# Substitutions in an antibody Fv against a bacterial tautomerase family protein

The target is a bacterial tautomerase family protein: MPLVRISLRRGKSAQHIAAIRNSVYRAMVEAFNVPQNDRFILVHQHDTEEFDYDPNYLDVPRTDDLVIIQIACNNTRTIEQKKAFYQRTAELLSKEPGLRPQDVFINLLETGKENWSFGNGVAQYA

Starting Fv (each chain numbered sequentially; H: heavy, L: light, target residues unprefixed): VH: QVQLQQSGPELVRPGASVKMSCKASGYTFTSGYMHWVKQRPGQALEWIGMIYPGKGSTTLNQKFRGKATLNVDKSSNTAYMQLSSLTSEDSAVYYCARTEGLKIYWGQGTTLTVSS VL: DIQMTQSPASLSASVGETVTITCRASENILFLLTWYQQKQGKSPQLLVYNANRLKEGVPSRFSGSGSGTQFSLKINSLQPEDFGGYFCQHDLKLPYTFGGGTKLEVK

Backbone model:
Amino acid sequence: MPLVRISLRRGKSAQHIAAIRNSVYRAMVEAFNVPQNDRFILVHQHDTEEFDYDPNYLDVPRTDDLVIIQIACNNTRTIEQKKAFYQRTAELLSKEPGLRPQDVFINLLETGKENWSFGNGVAQYA
Amino acid sequence: QVQLQQSGPELVRPGASVKMSCKASGYTFTSGYMHWVKQRPGQALEWIGMIYPGKGSTTLNQKFRGKATLNVDKSSNTAYMQLSSLTSEDSAVYYCARTEGLKIYWGQGTTLTVSS
Amino acid sequence: DIQMTQSPASLSASVGETVTITCRASENILFLLTWYQQKQGKSPQLLVYNANRLKEGVPSRFSGSGSGTQFSLKINSLQPEDFGGYFCQHDLKLPYTFGGGTKLEVK
Repeated sequence: MPLVRISLRRGKSAQHIAAIRNSVYRAMVEAFNVPQNDRFILVHQHDTEEFDYDPNYLDVPRTDDLVIIQIACNNTRTIEQKKAFYQRTAELLSKEPGLRPQDVFINLLETGKENWSFGNGVAQYA
Repeated sequence: QVQLQQSGPELVRPGASVKMSCKASGYTFTSGYMHWVKQRPGQALEWIGMIYPGKGSTTLNQKFRGKATLNVDKSSNTAYMQLSSLTSEDSAVYYCARTEGLKIYWGQGTTLTVSS
Repeated sequence: DIQMTQSPASLSASVGETVTITCRASENILFLLTWYQQKQGKSPQLLVYNANRLKEGVPSRFSGSGSGTQFSLKINSLQPEDFGGYFCQHDLKLPYTFGGGTKLEVK
């Protein structure tokens, strides 16, 4: 169960945003074995003054096309699966919608099953 | 159509400085990186550095710190590179290159000859 | 800095032949490899990005392959306009570095 937050600059087309959502989801299916119909993806668009990034952190040059992808998920994946996910996400996004790999920023936020409530105030995984 | 027009060839003496230009057209100047690249005859290309006019950030290859200075003039869509304390090792063709998404566009090159 | 080792440095071939140029990175660069063509006295021209993606307008006789540290550019059925210089560049992190180049000459 991944909860995905995608942050980017405002001004992209609906097709651009859909391509990002679809590419991220496909990478999760392939590398993390996420089942179909387990899709929770929020897109946050920011004006210039609300989207502050370092253009060269760790010698990776970024542009205003930067996409920051945060995924909250259970701590059930290996480092190899995570590396495969990072690489595959960058590959898919470079095809659709055509992002530079350097503009793909990923952060995994791992948690335990007891930290979810999917409704009704119930911890369905605990 | 993206085009990069570089300034003409330069013949200069050792110890002098030179400033060359790269005028951009056919795109939004502030939306990408402008790179500078050195090519000596028979040698591999060397990345000098880049400037991102949209953020005003400049990054130089360590090898060129103290040698190269990169600037832009947004009003004329022109990037500049100044080379200082010239020696014969600085004789080369210098290219500007602009990246836009996954695409790259190259200027025609500026030949610099440092001769006593 | 990542070292890019390109081979061969020089290659002679005839029109209609197929050639392969290789590029090795000193560390894993994933798929982040670019190929350029450079004719004598001209600026570089993009051929392949992300290891295997052809730039629009590049003839399909060109193909890129590889990942990690080993990469190849293949030119099928050479045409007269294909003779010239070829070199690779990695896109993993700054500083960018280039292969030493391959000069493809007519036999």

Every structure and binding effect described here was computed, not measured.

## Candidate 1

L:R53N replaced an arginine lying against K95, and L:D91T an aspartate whose backbone hydrogen-bonded to Q102. The candidate ranked higher and became the template. Both new residues only grazed those partners, while H:Y52 gained contacts with Y53 and P55, and H:L102 with S94. Removing a positive charge beside K95 may have helped, though neither substitution was isolated.

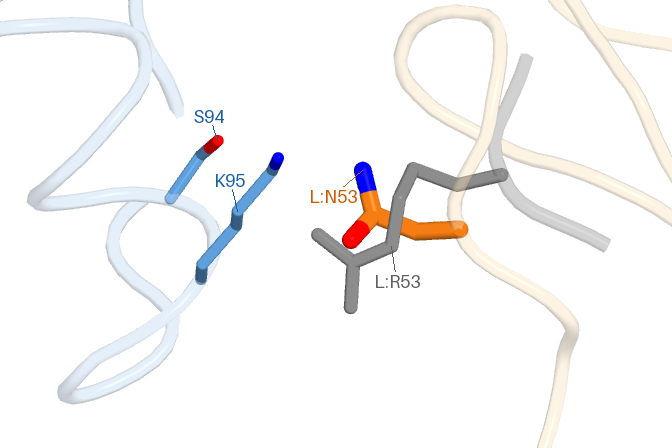
L:R53N near S94 and K95, with the old side chain gray, the new one orange and target residues blue. Each close-up shows one of several predicted models, with close polar atoms joined by dashes; the text goes by what most predictions agree on, which may be fewer bonds.

## Candidate 2

H:K55Y changed a lysine resting on Y53 and P55, and H:G101S a glycine brushing R100. Computed binding went down sharply. The tyrosine kept only Y53, and the serine hydrogen-bonded to the G98 backbone. Losing the positive charge near D52, the lysine's salt-bridge partner in the starting design, was a plausible cost.

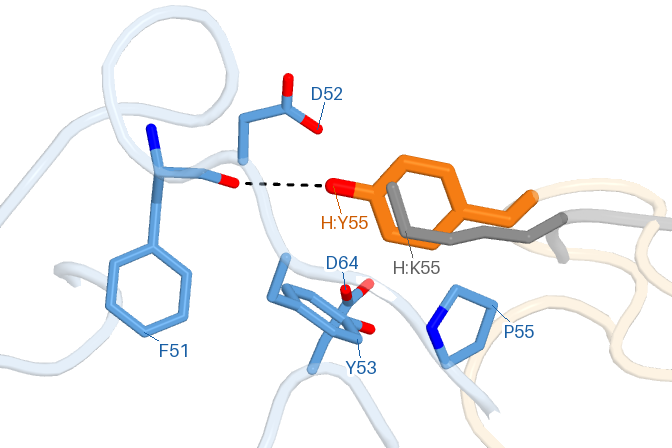
H:K55Y beside D52, Y53 and P55.

## Candidate 3

H:K55N shortened the same lysine, while L:T91S trimmed the threonine grazing Q102. This pair ranked far lower. The serine's backbone bonded to Q102, but the asparagine lost Y53 and hardly reached P55, again suggesting a preference for lysine's length and charge.

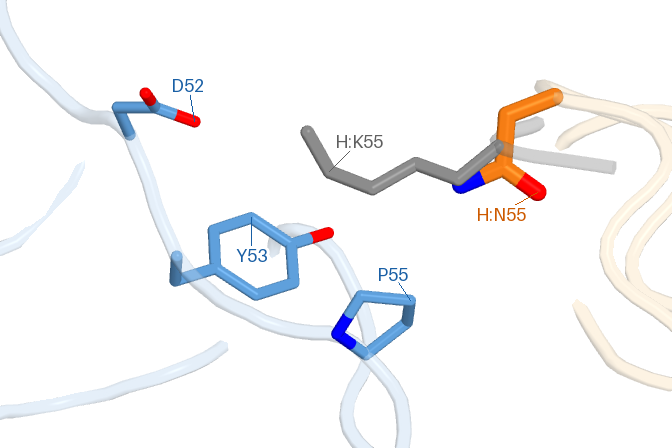
H:K55N with D52, Y53 and P55.

## Candidate 4

H:S57L and L:L30H replaced residues touching P55 and Q87, respectively. Computed binding went down. The new leucine still met P55, but the histidine found no lasting partner, so the lost Q87 contact may have contributed.

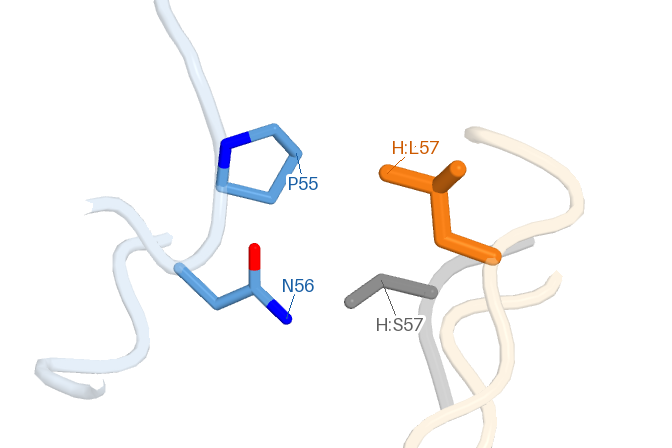
H:S57L near P55 and N56.

## Candidate 5

H:S57E and L:L94D introduced acids where serine had touched P55 and leucine D59. The combination was predicted to be severely damaging. The glutamate stayed on P55, while the aspartate sat close to D59, where the two negative charges probably repelled each other.

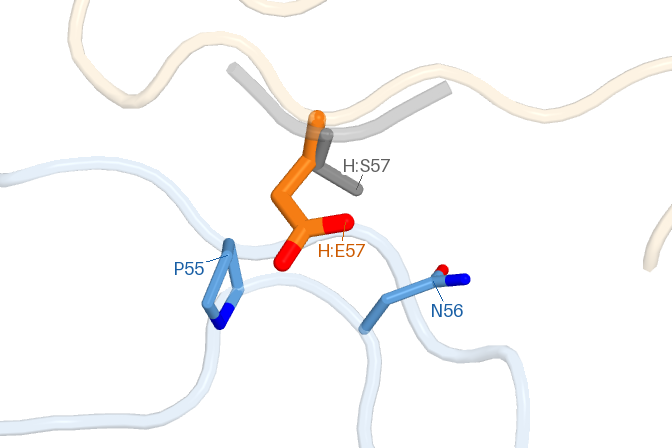
H:S57E beside P55 and N56.

## Candidate 6

H:Y33W enlarged a tyrosine that lay against P61, R62 and T63 and hydrogen-bonded to the P55 and R62 backbones. L:N52Y replaced an asparagine skimming K95. Together they were predicted to be tolerated, and the template stayed.

The tryptophan contacted P55, N56 and P61, keeping only the R62 bond. L:Y52 bonded to E91 and leaned on K95, while H:L102 lost S94. Gains and losses may have cancelled.

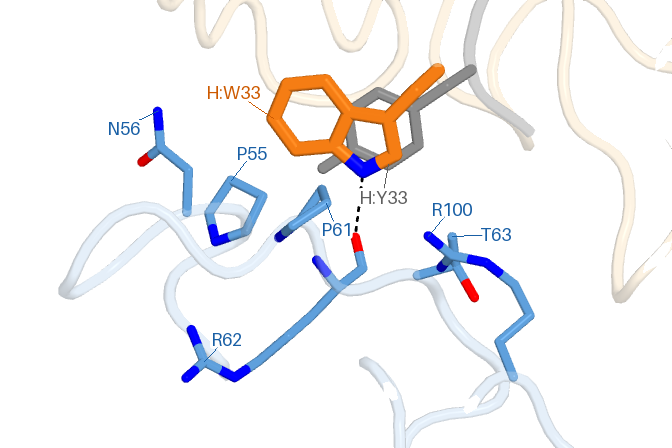
H:Y33W among P55, N56, P61, R62 and T63.

## Candidate 7

H:L102I altered a leucine nestled against S94, G98, L99 and R100, and L:T91D restored aspartate where threonine grazed Q102. Computed binding fell steeply. The backbone bond to Q102 returned, but isoleucine only brushed the leucine's partners. Branching closer to the backbone may have fitted this patch poorly.

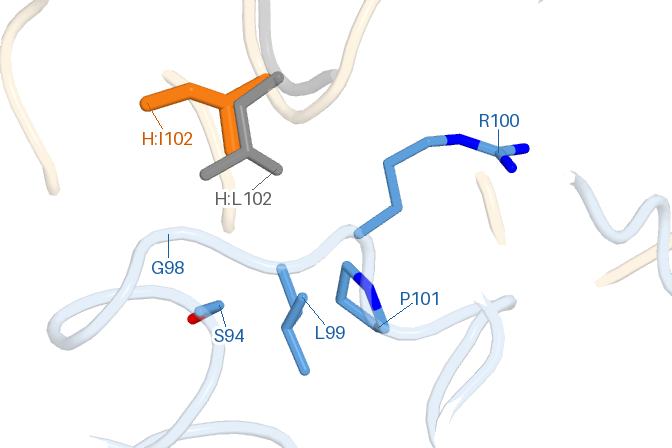
H:L102I against S94, G98, L99 and R100.

## Candidate 8

H:L102T changed that leucine again, and L:F31P replaced a phenylalanine covering Q87, A90, E91 and P101. The candidate ranked far lower. No reliable bound arrangement emerged, so contacts could not explain the result. Losing two large hydrophobic side chains was a likely problem, and proline may also have distorted its loop.

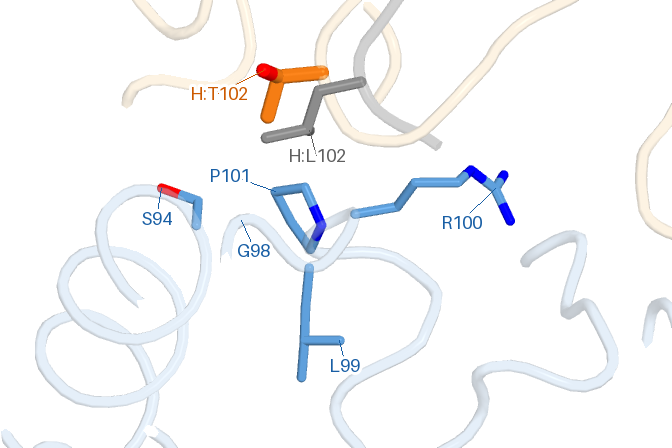
H:L102T with S94, G98, L99 and R100.

## Candidate 9

H:Y33L removed the tyrosine bonded to the P55 and R62 backbones, and H:S57A the hydroxyl of the serine on P55. Computed binding held about level, leaving the template unchanged. Leucine touched only T63, and alanine kept P55. The tyrosine's hydrogen bonds appeared dispensable, perhaps because water can satisfy the same backbone groups.

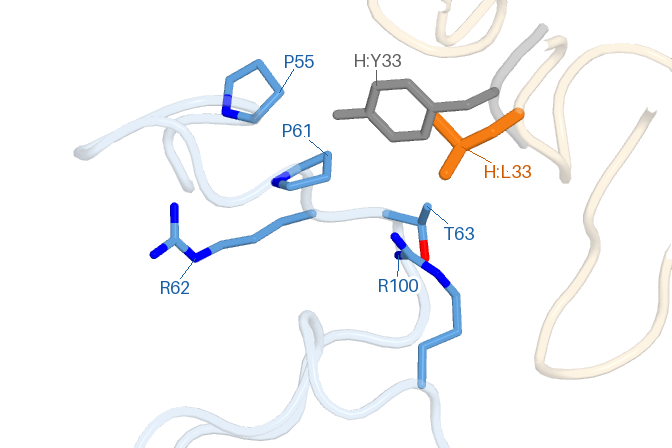
H:Y33L near P55, P61, R62 and T63.

## Candidate 10

H:S57T added a methyl group to the serine on P55, and L:N53R reinstated arginine where asparagine skimmed K95. The pair ranked lower. Threonine retained P55, arginine pressed against K95, and the H:Y52 and H:L102 contacts gained in candidate 1 disappeared. That reversal suggested, without proving, that arginine was a poor neighbour for K95.

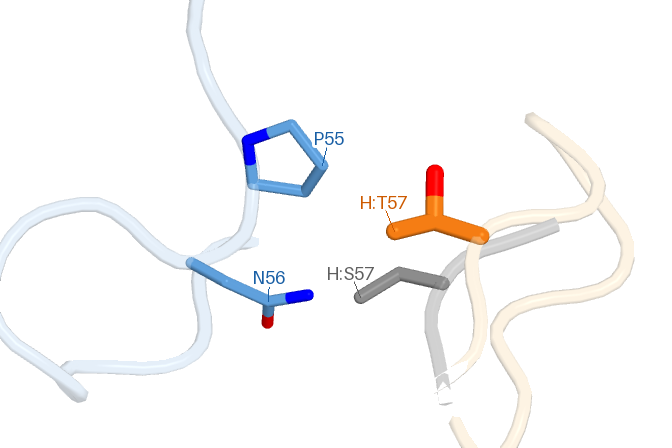
H:S57T next to P55 and N56.

## Candidate 11

H:T59Y and L:N53H enlarged residues in faint contact with N56 and K95, respectively. They were predicted to be damaging together. The tyrosine bonded to the P55 backbone and touched N56 and P61, while histidine met K95. However, H:Y33 lost its bond to P55 and H:Y52 its contacts with Y53 and P55, so the new tyrosine may have displaced its neighbours.

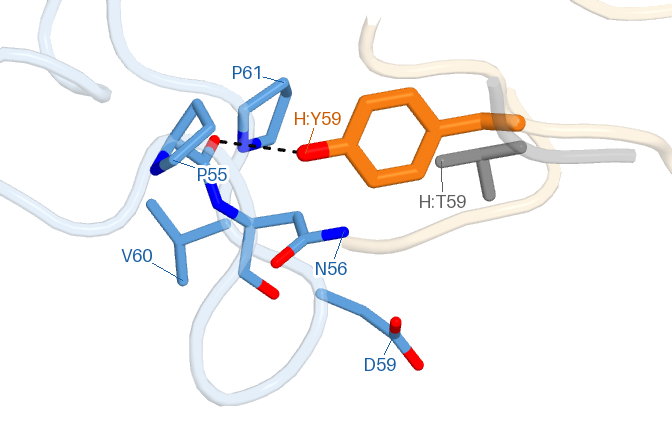
H:T59Y beside P55, N56 and P61.

## Candidate 12

H:L102I revisited the leucine on S94, G98, L99 and R100, this time with L:L30M at the Q87 contact. Computed binding went down. Methionine kept Q87. Isoleucine held S94 and G98, adding a backbone bond to the latter, but lost L99 and R100, again implying that leucine's shape fitted better.

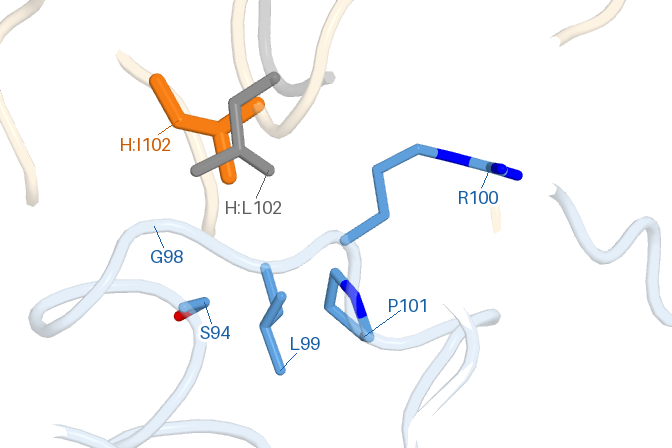
H:L102I alongside S94, G98, L99 and R100.

## Candidate 13

H:Y33L again removed the tyrosine spanning P55, P61, R62 and T63, while L:K93R replaced a lysine with no stable target contact. The candidate ranked higher, and both substitutions entered the template.

Leucine touched T63, arginine reached D59, and L:L94 regained P61 and its backbone bond to D59. Arginine beside an acidic residue may have steadied this loop. That would fit the neutral result for H:Y33L in candidate 9, although L:K93R was never tested alone.

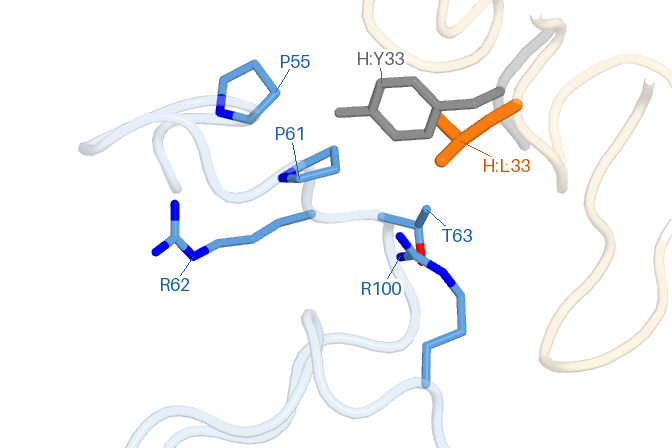
H:Y33L with P61, R62 and T63.

## Candidate 14

L:F31Y added a hydroxyl to the ring covering Q87, A90, E91 and P101, and L:L94K replaced the leucine on D59 and P61. Computed binding dropped far below the template's. Tyrosine lost A90 and P101. Lysine formed a salt bridge with D59 but gave up P61 and the backbone bond. Elsewhere, H:K55 lost its salt bridge to D52, and H:L102 left L99 and R100. The new charge pair apparently could not offset these losses.

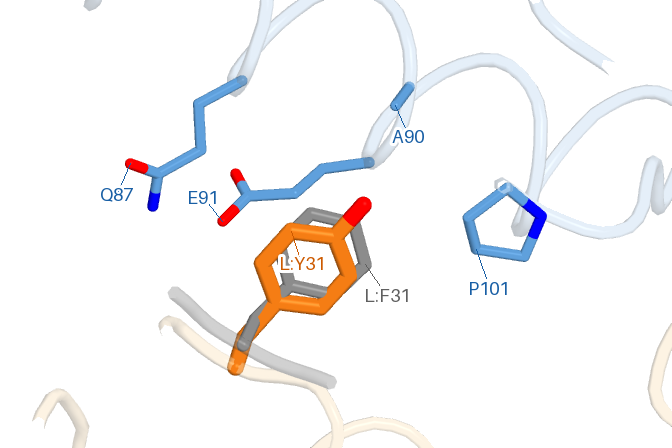
L:F31Y against Q87, A90, E91 and P101.

## Candidate 15

H:T99E replaced a threonine lacking any steady target partner, and L:L30V shortened the leucine on Q87. The pair was predicted to be advantageous and was kept. Glutamate lay against R100 and formed a salt bridge with it, while valine retained Q87. L:Y96 gained a hydrogen bond to Q102 as L:N50 lost one to S94. Pairing with R100 from a previously idle position was a plausible benefit, though valine's share remained unknown.

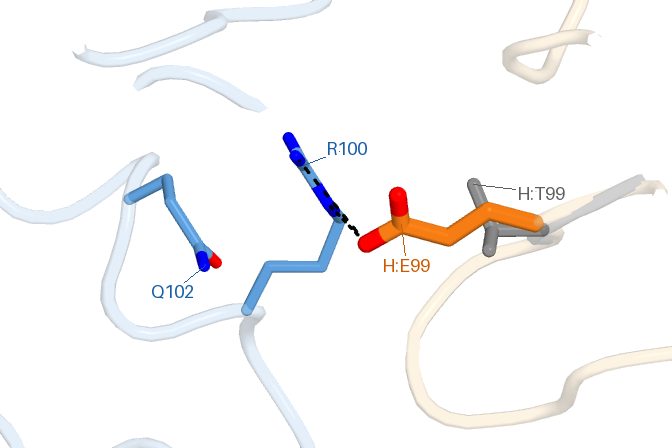
H:T99E near R100 and Q102.

## The final design

Candidate 15 was the overall best and ranked far higher than the start, with a confidently predicted interface. It carried H:Y33L, H:T99E, L:L30V, L:R53N, L:D91T and L:K93R.

Final Fv: VH: QVQLQQSGPELVRPGASVKMSCKASGYTFTSGLMHWVKQRPGQALEWIGMIYPGKGSTTLNQKFRGKATLNVDKSSNTAYMQLSSLTSEDSAVYYCAREEGLKIYWGQGTTLTVSS VL: DIQMTQSPASLSASVGETVTITCRASENIVFLLTWYQQKQGKSPQLLVYNANNLKEGVPSRFSGSGSGTQFSLKINSLQPEDFGGYFCQHTLRLPYTFGGGTKLEVK

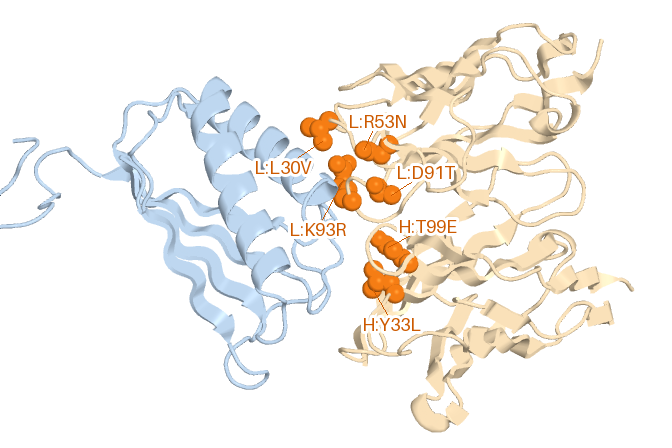
The final complex, with the target pale blue, the binder pale orange and side chains differing from the start as orange spheres.

## What this target wants

Substitutions came in pairs, so preferences at single positions are inferences. The predictions favored closely fitted hydrophobic side chains: H:L102 against S94 and G98 through R100, L:F31 across Q87, A90, E91 and P101, and L:L94 on D59 and P61. Around these they favored complementary charges, with H:K55 by D52, H:E99 by R100 and L:R93 by D59, plus neutral L:N53 near K95. H:M50, H:Y52 and L:L32 also contacted the target but were never varied, whereas H:Y33 could give way to leucine or tryptophan.

The predictions argued against like charges beside D59 or K95, beta-branched replacements for H:L102, and new polar contacts gained at the expense of existing packing.